Sequence changes in an antibody Fv against an archaeal transcription elongation factor

Target, a transcription elongation factor from the TACK group, possibly a single domain of it: MGRKKRRRTFALKRVKRQSSMFRCPSCQHTSIVIDIDRKAGIARISCINCGLKRTIEVGEEEEQVDVYARFYDSFTEGT

Starting Fv, numbered sequentially along each chain: VH: QVQLQQSGSELVRPGASVKLSCKASGYTFTSHNIHWVKQRPGQGLEWIGTINPRTGDAYYDEKFKNKATLTVDTSSSTAFMQLSSLTSEDSAVYFCTRNGKVNGIITFFAYWGQGTLVTVSA VL: QAVVTQESALTTSPGETVTLTCRSSTGAVTESHYVNWVQEKPDHFFTGLIGDTDIRVPGVPARFSGSLIGHKAALTITGAQTEDESVYFCALSHSDRLVFGGGTKLTVL

A model of the two together, with the target as the first chain:
């Protein structure tokens, strides 16, 4: 009898159901979507309003808010 | 210039372990993930795993999770791969390879070491 | 487990346009597969060419381009040169792992 299931699968499903969009530092709309790919060790960051795209390398324990913070800091660093 | 300098070839016996090194230079070591890749003649390339030198987190292909162990030493800018319980199937050239980044977009496998030949012989 | 398939060999001539393809056994290749292309020259000399489908690694000649065509990833060499004779590997970031194709040996005659 399969105990199934993978607790990780359940957690990923719940994360994907969140309406987690962040403010885009380029266009200022709340339209940043973050997709963390833990097996590849990266996160994909995209703005569905202006088309901004970035990828950053992530650690195992980083969540979308941690990714957003590092992305935001790196995006604004050049000033 | 980005350089990944790998350790010299290894001739080892079945059942032994070997630790391969990959010394990085020309960039900030903790800023880019490093992958390890296996090449056997006729088998093409196999991804073994990836290590994030910023966090020390390592990620492995299922086939290699009980074979390879990835570590880093940030003070020497060196990545390591230990291969355990060696068999003839482990005879191959092993590469370390670093991600690149172009306009904020990561490119995998952008810069490569020269490879380390491991020969497992009875 | 995903199998990534490439042409085993292709032949072209200097000045011609050639396209190498990369297919996944699990379905269409998309931007979420984060396609990468790598060149192997003699004596295990590897260099990255293209990442994230179409991004050229710095220093890669402009004749190399990447794209998604017909549910596959493609590497196009526009105006092939004799030094482009190499083996070319694609790699996909499939949800569970990074997977290489078997490699395409390109001959330029």
């Amino acid at each position: 009898m399969g105990r199934k299931k993978r607790r990780r699968t359940f957690a990923l499903k719940r994360v994907k159901r969140q309406s987690s969009m962040f403010r885009c530092p380029s266009c200022q709309h709340t339209s940043i979507v973050i997709d963390i790919d833990r097996k590849a060790g990266i996160a994909r960051i995209s703005c569905i309003n202006c088309g901004l795209k970035r990828t950053i390398e992530v650690g195992e324990e980083e969540e979308q808010v941690d990714v957003y913070a590092r992305f935001y800091d790196s995006f604004t660093e050049g000033t | 210039q980005v350089q990944l300098q790998q350790s010299g070839s290894e001739l080892v016996r079945p059942g032994a372990s070997v630790k391969l090194s990959c010394k990085a230079s020309g960039y900030t070591f903790t800023s880019h993930n490093i992958h390890w890749v296996k090449q056997r003649p006729g088998q093409g390339l196999e991804w073994i795993g990836t290590i994030n030198p910023r966090t020390g987190d390592a990620y492995y292909d299922e086939k290699f999770k009980n074979k390879a162990t990835l570590t880093v030493d940030t003070s020497s800018s060196t990545a390591f791969m230990q291969l355990s319980s060696l068999t003839s199937e482990d005879s191959a050239v092993y590469f370390c390879t670093r991600n690149g980044k172009v306009n904020g977009i990561i490119t995998f496998f952008a810069y490569w070491g020269q490879g380390t030949l491991v020969t497992v012989s009875a | 487990q995903a199998v990534v398939t490439q042409e085993s060999a292709l032949t072209t001539s200097p000045g011609e346009t050639v396209t190498l393809t990369c297919r996944s056994s699990t379905g269409a290749v998309t931007e979420s597969h984060y396609v990468n292309w790598v060149q192997e020259k003699p004596d295990h000399f590897f260099t990255g060419l293209i990442g994230d489908t179409d991004i050229r690694v710095p220093g890669v000649p402009a004749r190399f381009s990447g794209s998604l065509i017909g549910h596959k990833a493609a590497l196009t060499i526009t105006g092939a040169q004799t030094e482009d004779e190499s083996v070319y590997f694609c790699a996909l970031s499939h949800s569970d792992r990074l997977v290489f194709g078997g490699g395409t040996k390109l001959t330029v005659l």

The site lay on target strands spanning Asp37 to Arg44 and Lys53 to Val58, with adjoining loops that included Glu60 and Glu62, and the helical Arg70. All structures and effects here came from a prediction model's assessment of the interface, and none was measured. Each mutant was made from the best design so far, called the parent.

The first mutant combined heavy-chain R54Y, G104Y and I106Y with light-chain D96W. Arg54 had formed a salt bridge with target Glu62, Gly104 and Ile106 had hydrogen-bonded through their backbones to target Thr55, and Asp96 had grazed target Lys39. The mutant was predicted to bind far worse and was dropped. It had no reliable pose; four new aromatic rings may have crowded the interface.

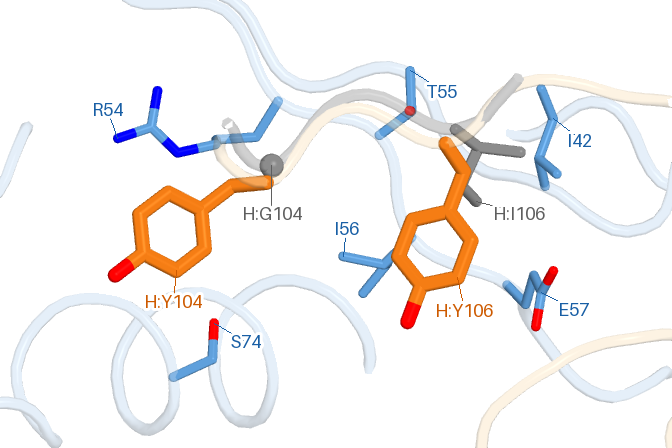
Heavy-chain I106Y and G104Y overlaid on the parent's pose near target Ile42 and Thr55 to Glu57, with old side chains gray, new ones orange and target residues blue. In every panel, a dashed line is a polar contact in that particular model; the text follows the consensus of the predictions, so the two can differ.

Heavy-chain I106V came with light-chain E31T and R97E. Ile106 had packed against target Ile42 and Thr55 to Glu57, Arg97 had brushed target Lys39, and Glu31 had no lasting contact. Predicted binding was stronger, and this mutant became the parent. Val106 kept the backbone bond and strand packing but left Ile42, while neither light-chain residue held the target. The contacts did not explain the gain.

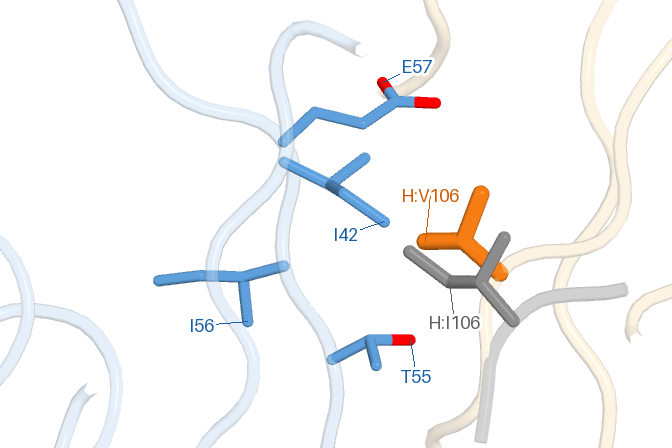
Heavy-chain I106V with target Ile42, Thr55, Ile56 and Glu57.

Heavy-chain F108L was paired with the light-chain reversion T31E. Phe108 had rested against target Ile42, and Thr31 had no regular partner. The model made this a much looser binder, and the parent stayed. Leu108 lost Ile42, and heavy-chain Val106 lost target Ile56, though new contacts formed elsewhere. Leucine may have lacked the ring's reach, but its effect was not isolated.

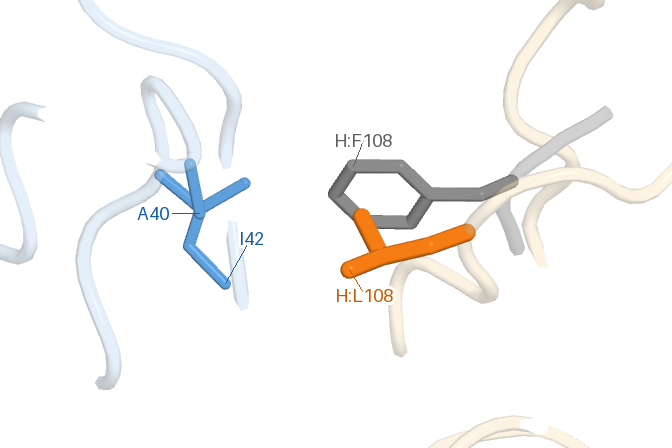
Heavy-chain F108L with target Ala40 and Ile42.

Next came heavy-chain K101L and I105D with light-chain H94W. Lys101 had hydrogen-bonded to the target Thr55 backbone, Ile105 had lain against target Arg54, and His94 had no stable contact. The prediction was a far poorer binder, which was not kept. No dependable pose emerged. Leucine cannot donate a side-chain hydrogen bond, and aspartate offers little nonpolar surface, so either could have contributed.

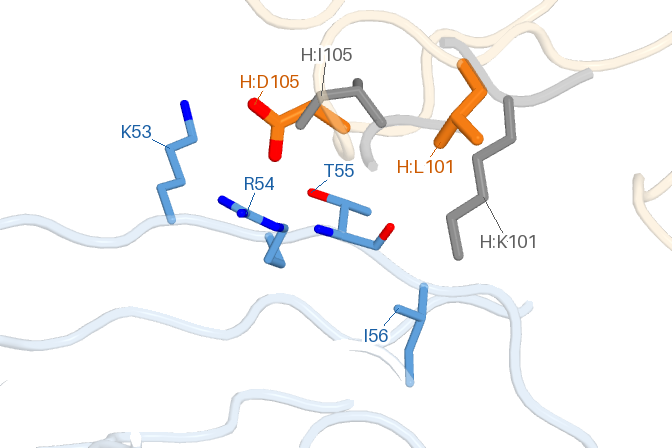
Heavy-chain I105D and K101L with target Lys53 to Ile56.

Heavy-chain N33A, N52F, Y59W and N99K were made together. Asn33 and Asn99 had hydrogen-bonded to target Glu57, Asn52 had bonded to the target Val58 backbone, and Tyr59 had packed on target Gly41 and Glu60. The model indicated a severe impairment, and the changes were discarded. The pose was uncertain. Lysine might have paired with Glu57, but replacing three small polar residues probably disrupted a closely fitted hydrogen-bond network.

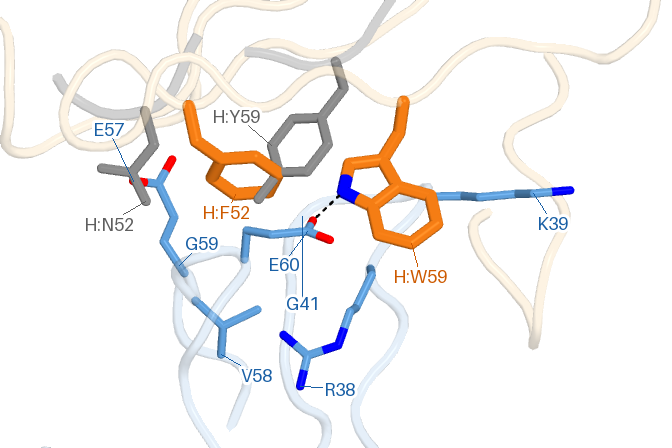
Heavy-chain Y59W and N52F with target Gly41 and Glu57 to Glu60.

Heavy-chain D57L was combined with light-chain D96R. Asp57 had hydrogen-bonded to the target Glu60 backbone, while Asp96 had only skimmed target Lys39. Predicted affinity fell sharply, so the parent stood. In a shifted pose, Arg96 bonded to the backbones of target Arg38 and Lys39, but Leu57 lost contact and heavy-chain Arg54 lost its salt bridge. The light-chain gains apparently could not offset the weakened heavy-chain hold.

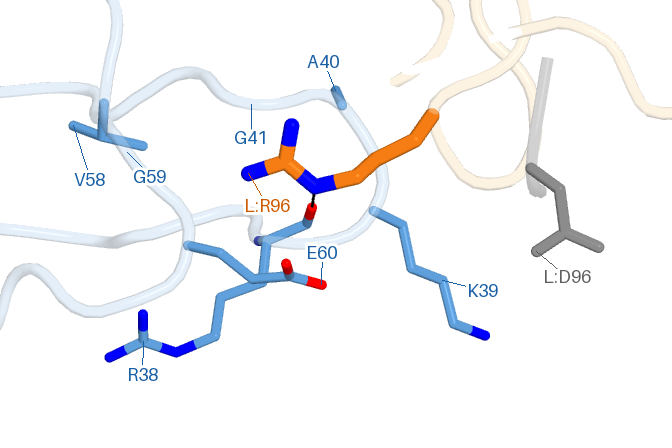
Light-chain D96R near target Arg38 and Lys39, with the parent overlaid on the new pose.

Another mutant carried heavy-chain N52R and R54K with light-chain Y34F. Asn52 had bonded to target Val58, Arg54 had engaged target Glu57, Glu62 and Arg70, and Tyr34 had packed on target Ile42 and Arg44. It was predicted to bind far worse and was set aside. The model could not place it with confidence. Position 54 stayed positive, so retaining that charge seemed insufficient, although the long Arg52 or the lost tyrosine hydroxyl could also have been responsible.

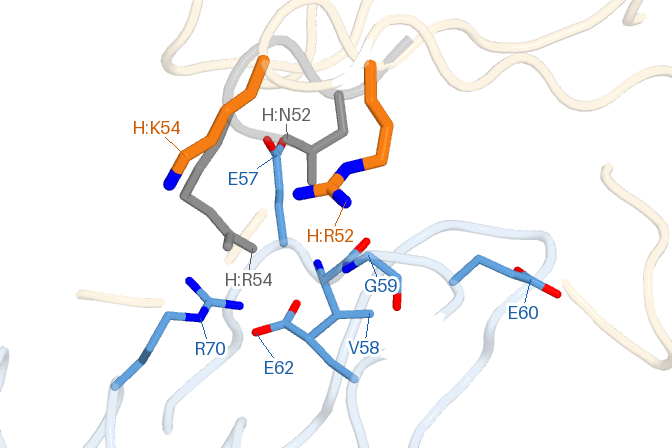
Heavy-chain N52R and R54K with target Glu57, Val58, Glu62 and Arg70.

Heavy-chain N33R, R54I and T55D followed. Asn33 had contacted target Glu57, Arg54 had paired with target Glu62, and Thr55 had sat against target Gly59. Modelled binding was much weaker, and the parent was retained. Arg33 formed a salt bridge with Glu57, but the pose moved, Ile54 and Asp55 made no lasting contact, and heavy-chain Asp57 released target Glu60. One new ion pair seemingly did not replace the grip on this acidic loop.

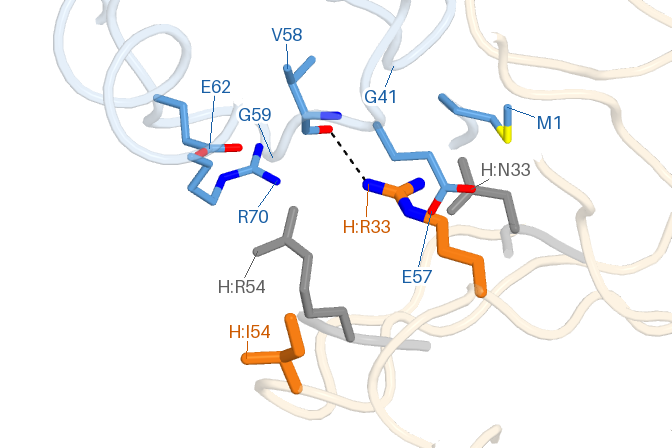
Heavy-chain N33R and R54I with target Glu57, Val58, Glu62 and Arg70.

Heavy-chain G56R and F108D were joined by light-chain S93H. Gly56 had no consistent contact, Phe108 had covered target Ile42, and Ser93 had grazed target Asp37 and Ala40. The result was a far looser binder in the model and was dropped. It lacked a trustworthy pose. A carboxylate beside nonpolar Ile42 was one plausible cause.

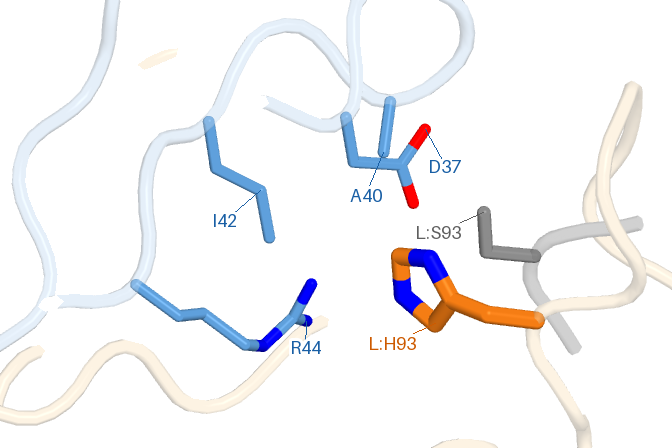
Light-chain S93H with target Asp37, Ala40, Ile42 and Arg44.

Light-chain S93N and L98W were tested together. Ser93 had only brushed target Asp37 and Ala40, and Leu98 had no regular contact. The prediction was a better binder, which became the parent. The pose shifted, and Asn93 hydrogen-bonded to target Lys39 and packed on Ala40. Light-chain Ser32 and Tyr34 gained bonds to target Lys39 and Asp37, respectively, while heavy-chain Asn52 lost its bond. The longer amide probably helped anchor this loop, though Trp98, without holding the target, may have acted indirectly.

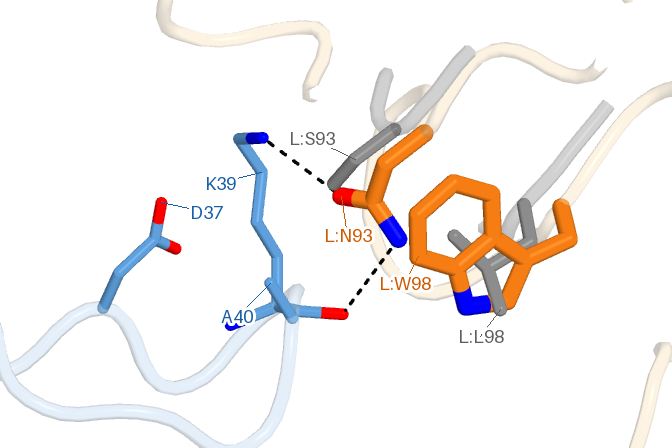
Light-chain S93N and L98W with target Asp37, Lys39 and Ala40.

Heavy-chain V106N and F108N were combined with light-chain Y34R and N93K. Val106 had packed along target Thr55 to Glu57, Phe108 and Tyr34 had met target Ile42, and Asn93 had bonded to target Lys39. A large impairment was predicted, leaving the parent in place. No credible pose was found. The changes removed nonpolar packing and may have put like charges together at Lys39.

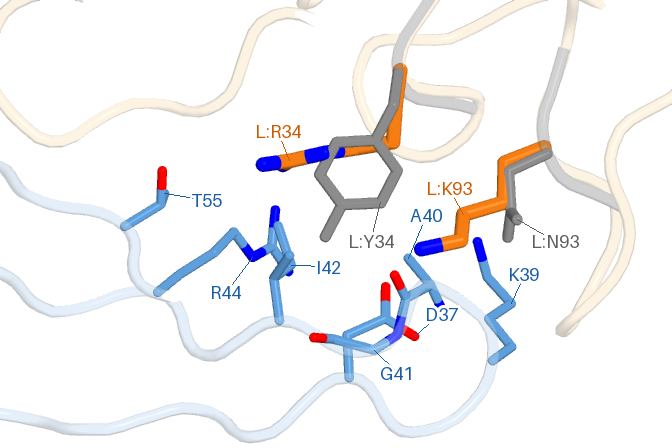
Light-chain Y34R and N93K overlaid on the parent's pose near target Asp37, Lys39, Ile42 and Arg44.

Heavy-chain D57K, G104W and V106H came with light-chain Y34D. Asp57 had bonded to target Glu60, Gly104 and Val106 to target Thr55, and Tyr34 to target Asp37. Computed affinity dropped steeply, and the mutant was rejected. Its placement was unreliable. Bulky rings may have obstructed the backbone pairing, and Asp34 may have repelled Asp37.

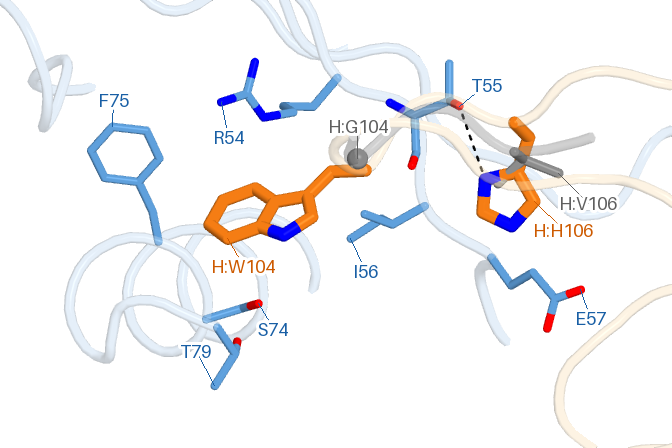
Heavy-chain V106H and G104W with target Arg54 to Glu57.

Heavy-chain F29L, P53T and N103G were made with light-chain H94I. Only Asn103 had touched the target, faintly, at Lys53 and Arg54. This mutant was predicted to bind better and became the parent. The new residues added no contacts, but the pose shifted, heavy-chain Asn52 regained the target Val58 backbone, and heavy-chain Tyr59 moved its bond to the target Glu60 backbone. The loops may have settled more favorably, though no single change could be credited.

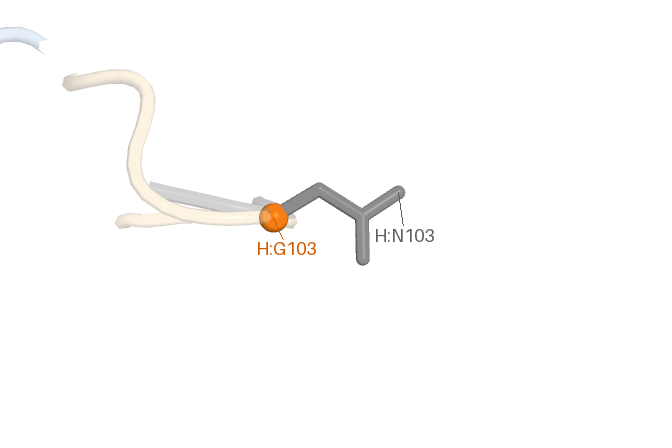
Heavy-chain N103G, with no target residue near enough to be drawn.

Heavy-chain R54F, T55I, K101Q and F108P formed another mutant. Arg54 had paired with target Glu62, Thr55 had skimmed target Gly59, Lys101 had bonded to target Thr55, and Phe108 had packed on target Ile42. Predicted binding was far weaker, and the parent stayed. The model found no convincing pose, perhaps because three separate anchors were altered at once.

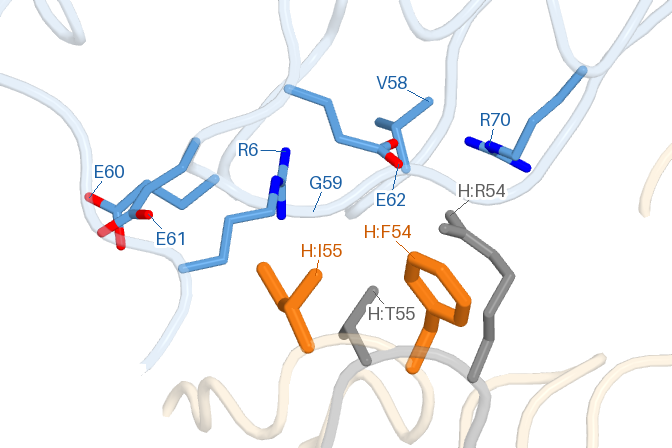
Heavy-chain R54F and T55I with target Gly59, Glu62 and Arg70.

Light-chain Y34H was paired with N93L. Tyr34 had hydrogen-bonded to target Asp37 and Arg44 and packed on Asp37, Ala40 and Ile42, while Asn93 had bonded to target Lys39. The model gave a looser binder, which was not kept. His34 retained only the Asp37 bond. Leu93 packed on Lys39 and Ala40 without a hydrogen bond, and light-chain Ser32 lost its own bond to Lys39. Packing alone seemed a poor substitute for these polar contacts.

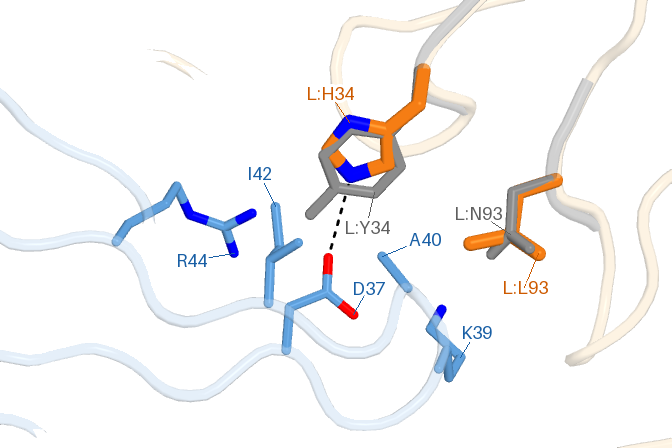
Light-chain Y34H and N93L near target Asp37, Lys39, Ile42 and Arg44, with the parent overlaid on the new pose.

Heavy-chain K101R and G104A changed two residues that had hydrogen-bonded to the target Thr55 backbone. The prediction was a far poorer binder, and the parent was kept. No reliable pose remained despite the conservative substitutions. The loop may have needed glycine's backbone freedom, or lacked room for arginine.

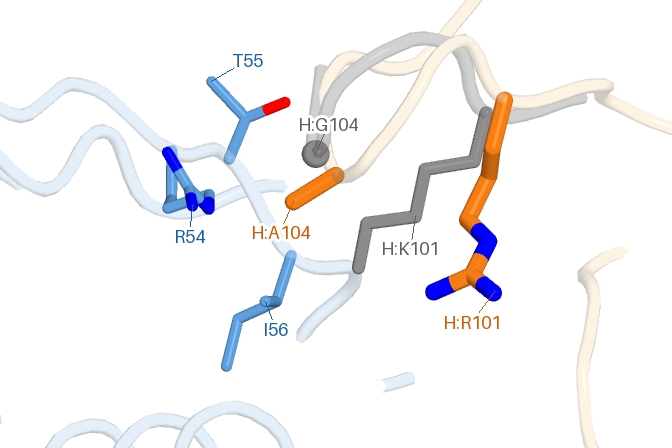
Heavy-chain G104A and K101R overlaid on the parent's pose near target Arg54, Thr55 and Ile56.

The best design carried heavy-chain F29L, P53T, N103G and I106V and light-chain E31T, S93N, H94I, R97E and L98W. It was predicted to bind far better than the start, with a confidently modelled interface.

Final sequence: VH: QVQLQQSGSELVRPGASVKLSCKASGYTLTSHNIHWVKQRPGQGLEWIGTINTRTGDAYYDEKFKNKATLTVDTSSSTAFMQLSSLTSEDSAVYFCTRNGKVGGIVTFFAYWGQGTLVTVSA VL: QAVVTQESALTTSPGETVTLTCRSSTGAVTTSHYVNWVQEKPDHFFTGLIGDTDIRVPGVPARFSGSLIGHKAALTITGAQTEDESVYFCALNISDEWVFGGGTKLTVL

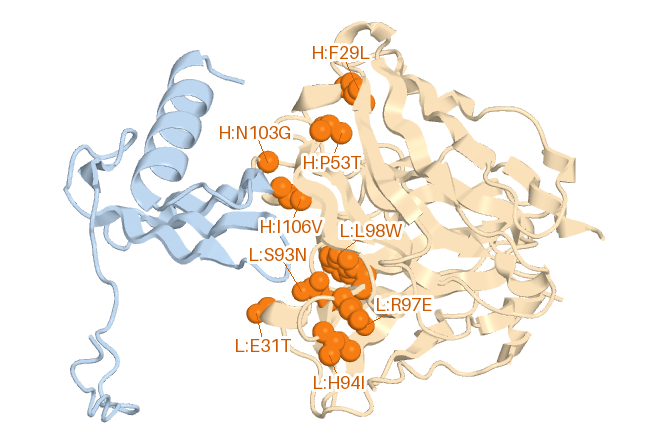
The final complex, with the target pale blue, the binder pale orange and side chains differing from the start as orange spheres.

The predictions favored a heavy chain that paired closely with the target strand at Thr55, using Lys101, Gly104 and a compact Val106, with nonpolar Ile105 against target Arg54. Heavy-chain Asn33, Asn99 and Asn52 supplied small polar partners for target Glu57 and Val58. Heavy-chain Asp57 and Tyr59 held the target Glu60 backbone, and heavy-chain Arg54 paired with target Glu62. Aromatic heavy-chain Phe108 and light-chain Tyr34 covered target Ile42, with the tyrosine also bonding to target Asp37 and Arg44. Light-chain Asn93 and Ser32 provided hydrogen bonds to target Lys39.

Because changes came in groups, these preferences remained inferences. The predictions argued against added bulk at heavy-chain 104 and 106, smaller or polar residues over target Ile42, and trading established hydrogen bonds for packing or new charge pairs. They favored keeping the anchors while making modest changes around them.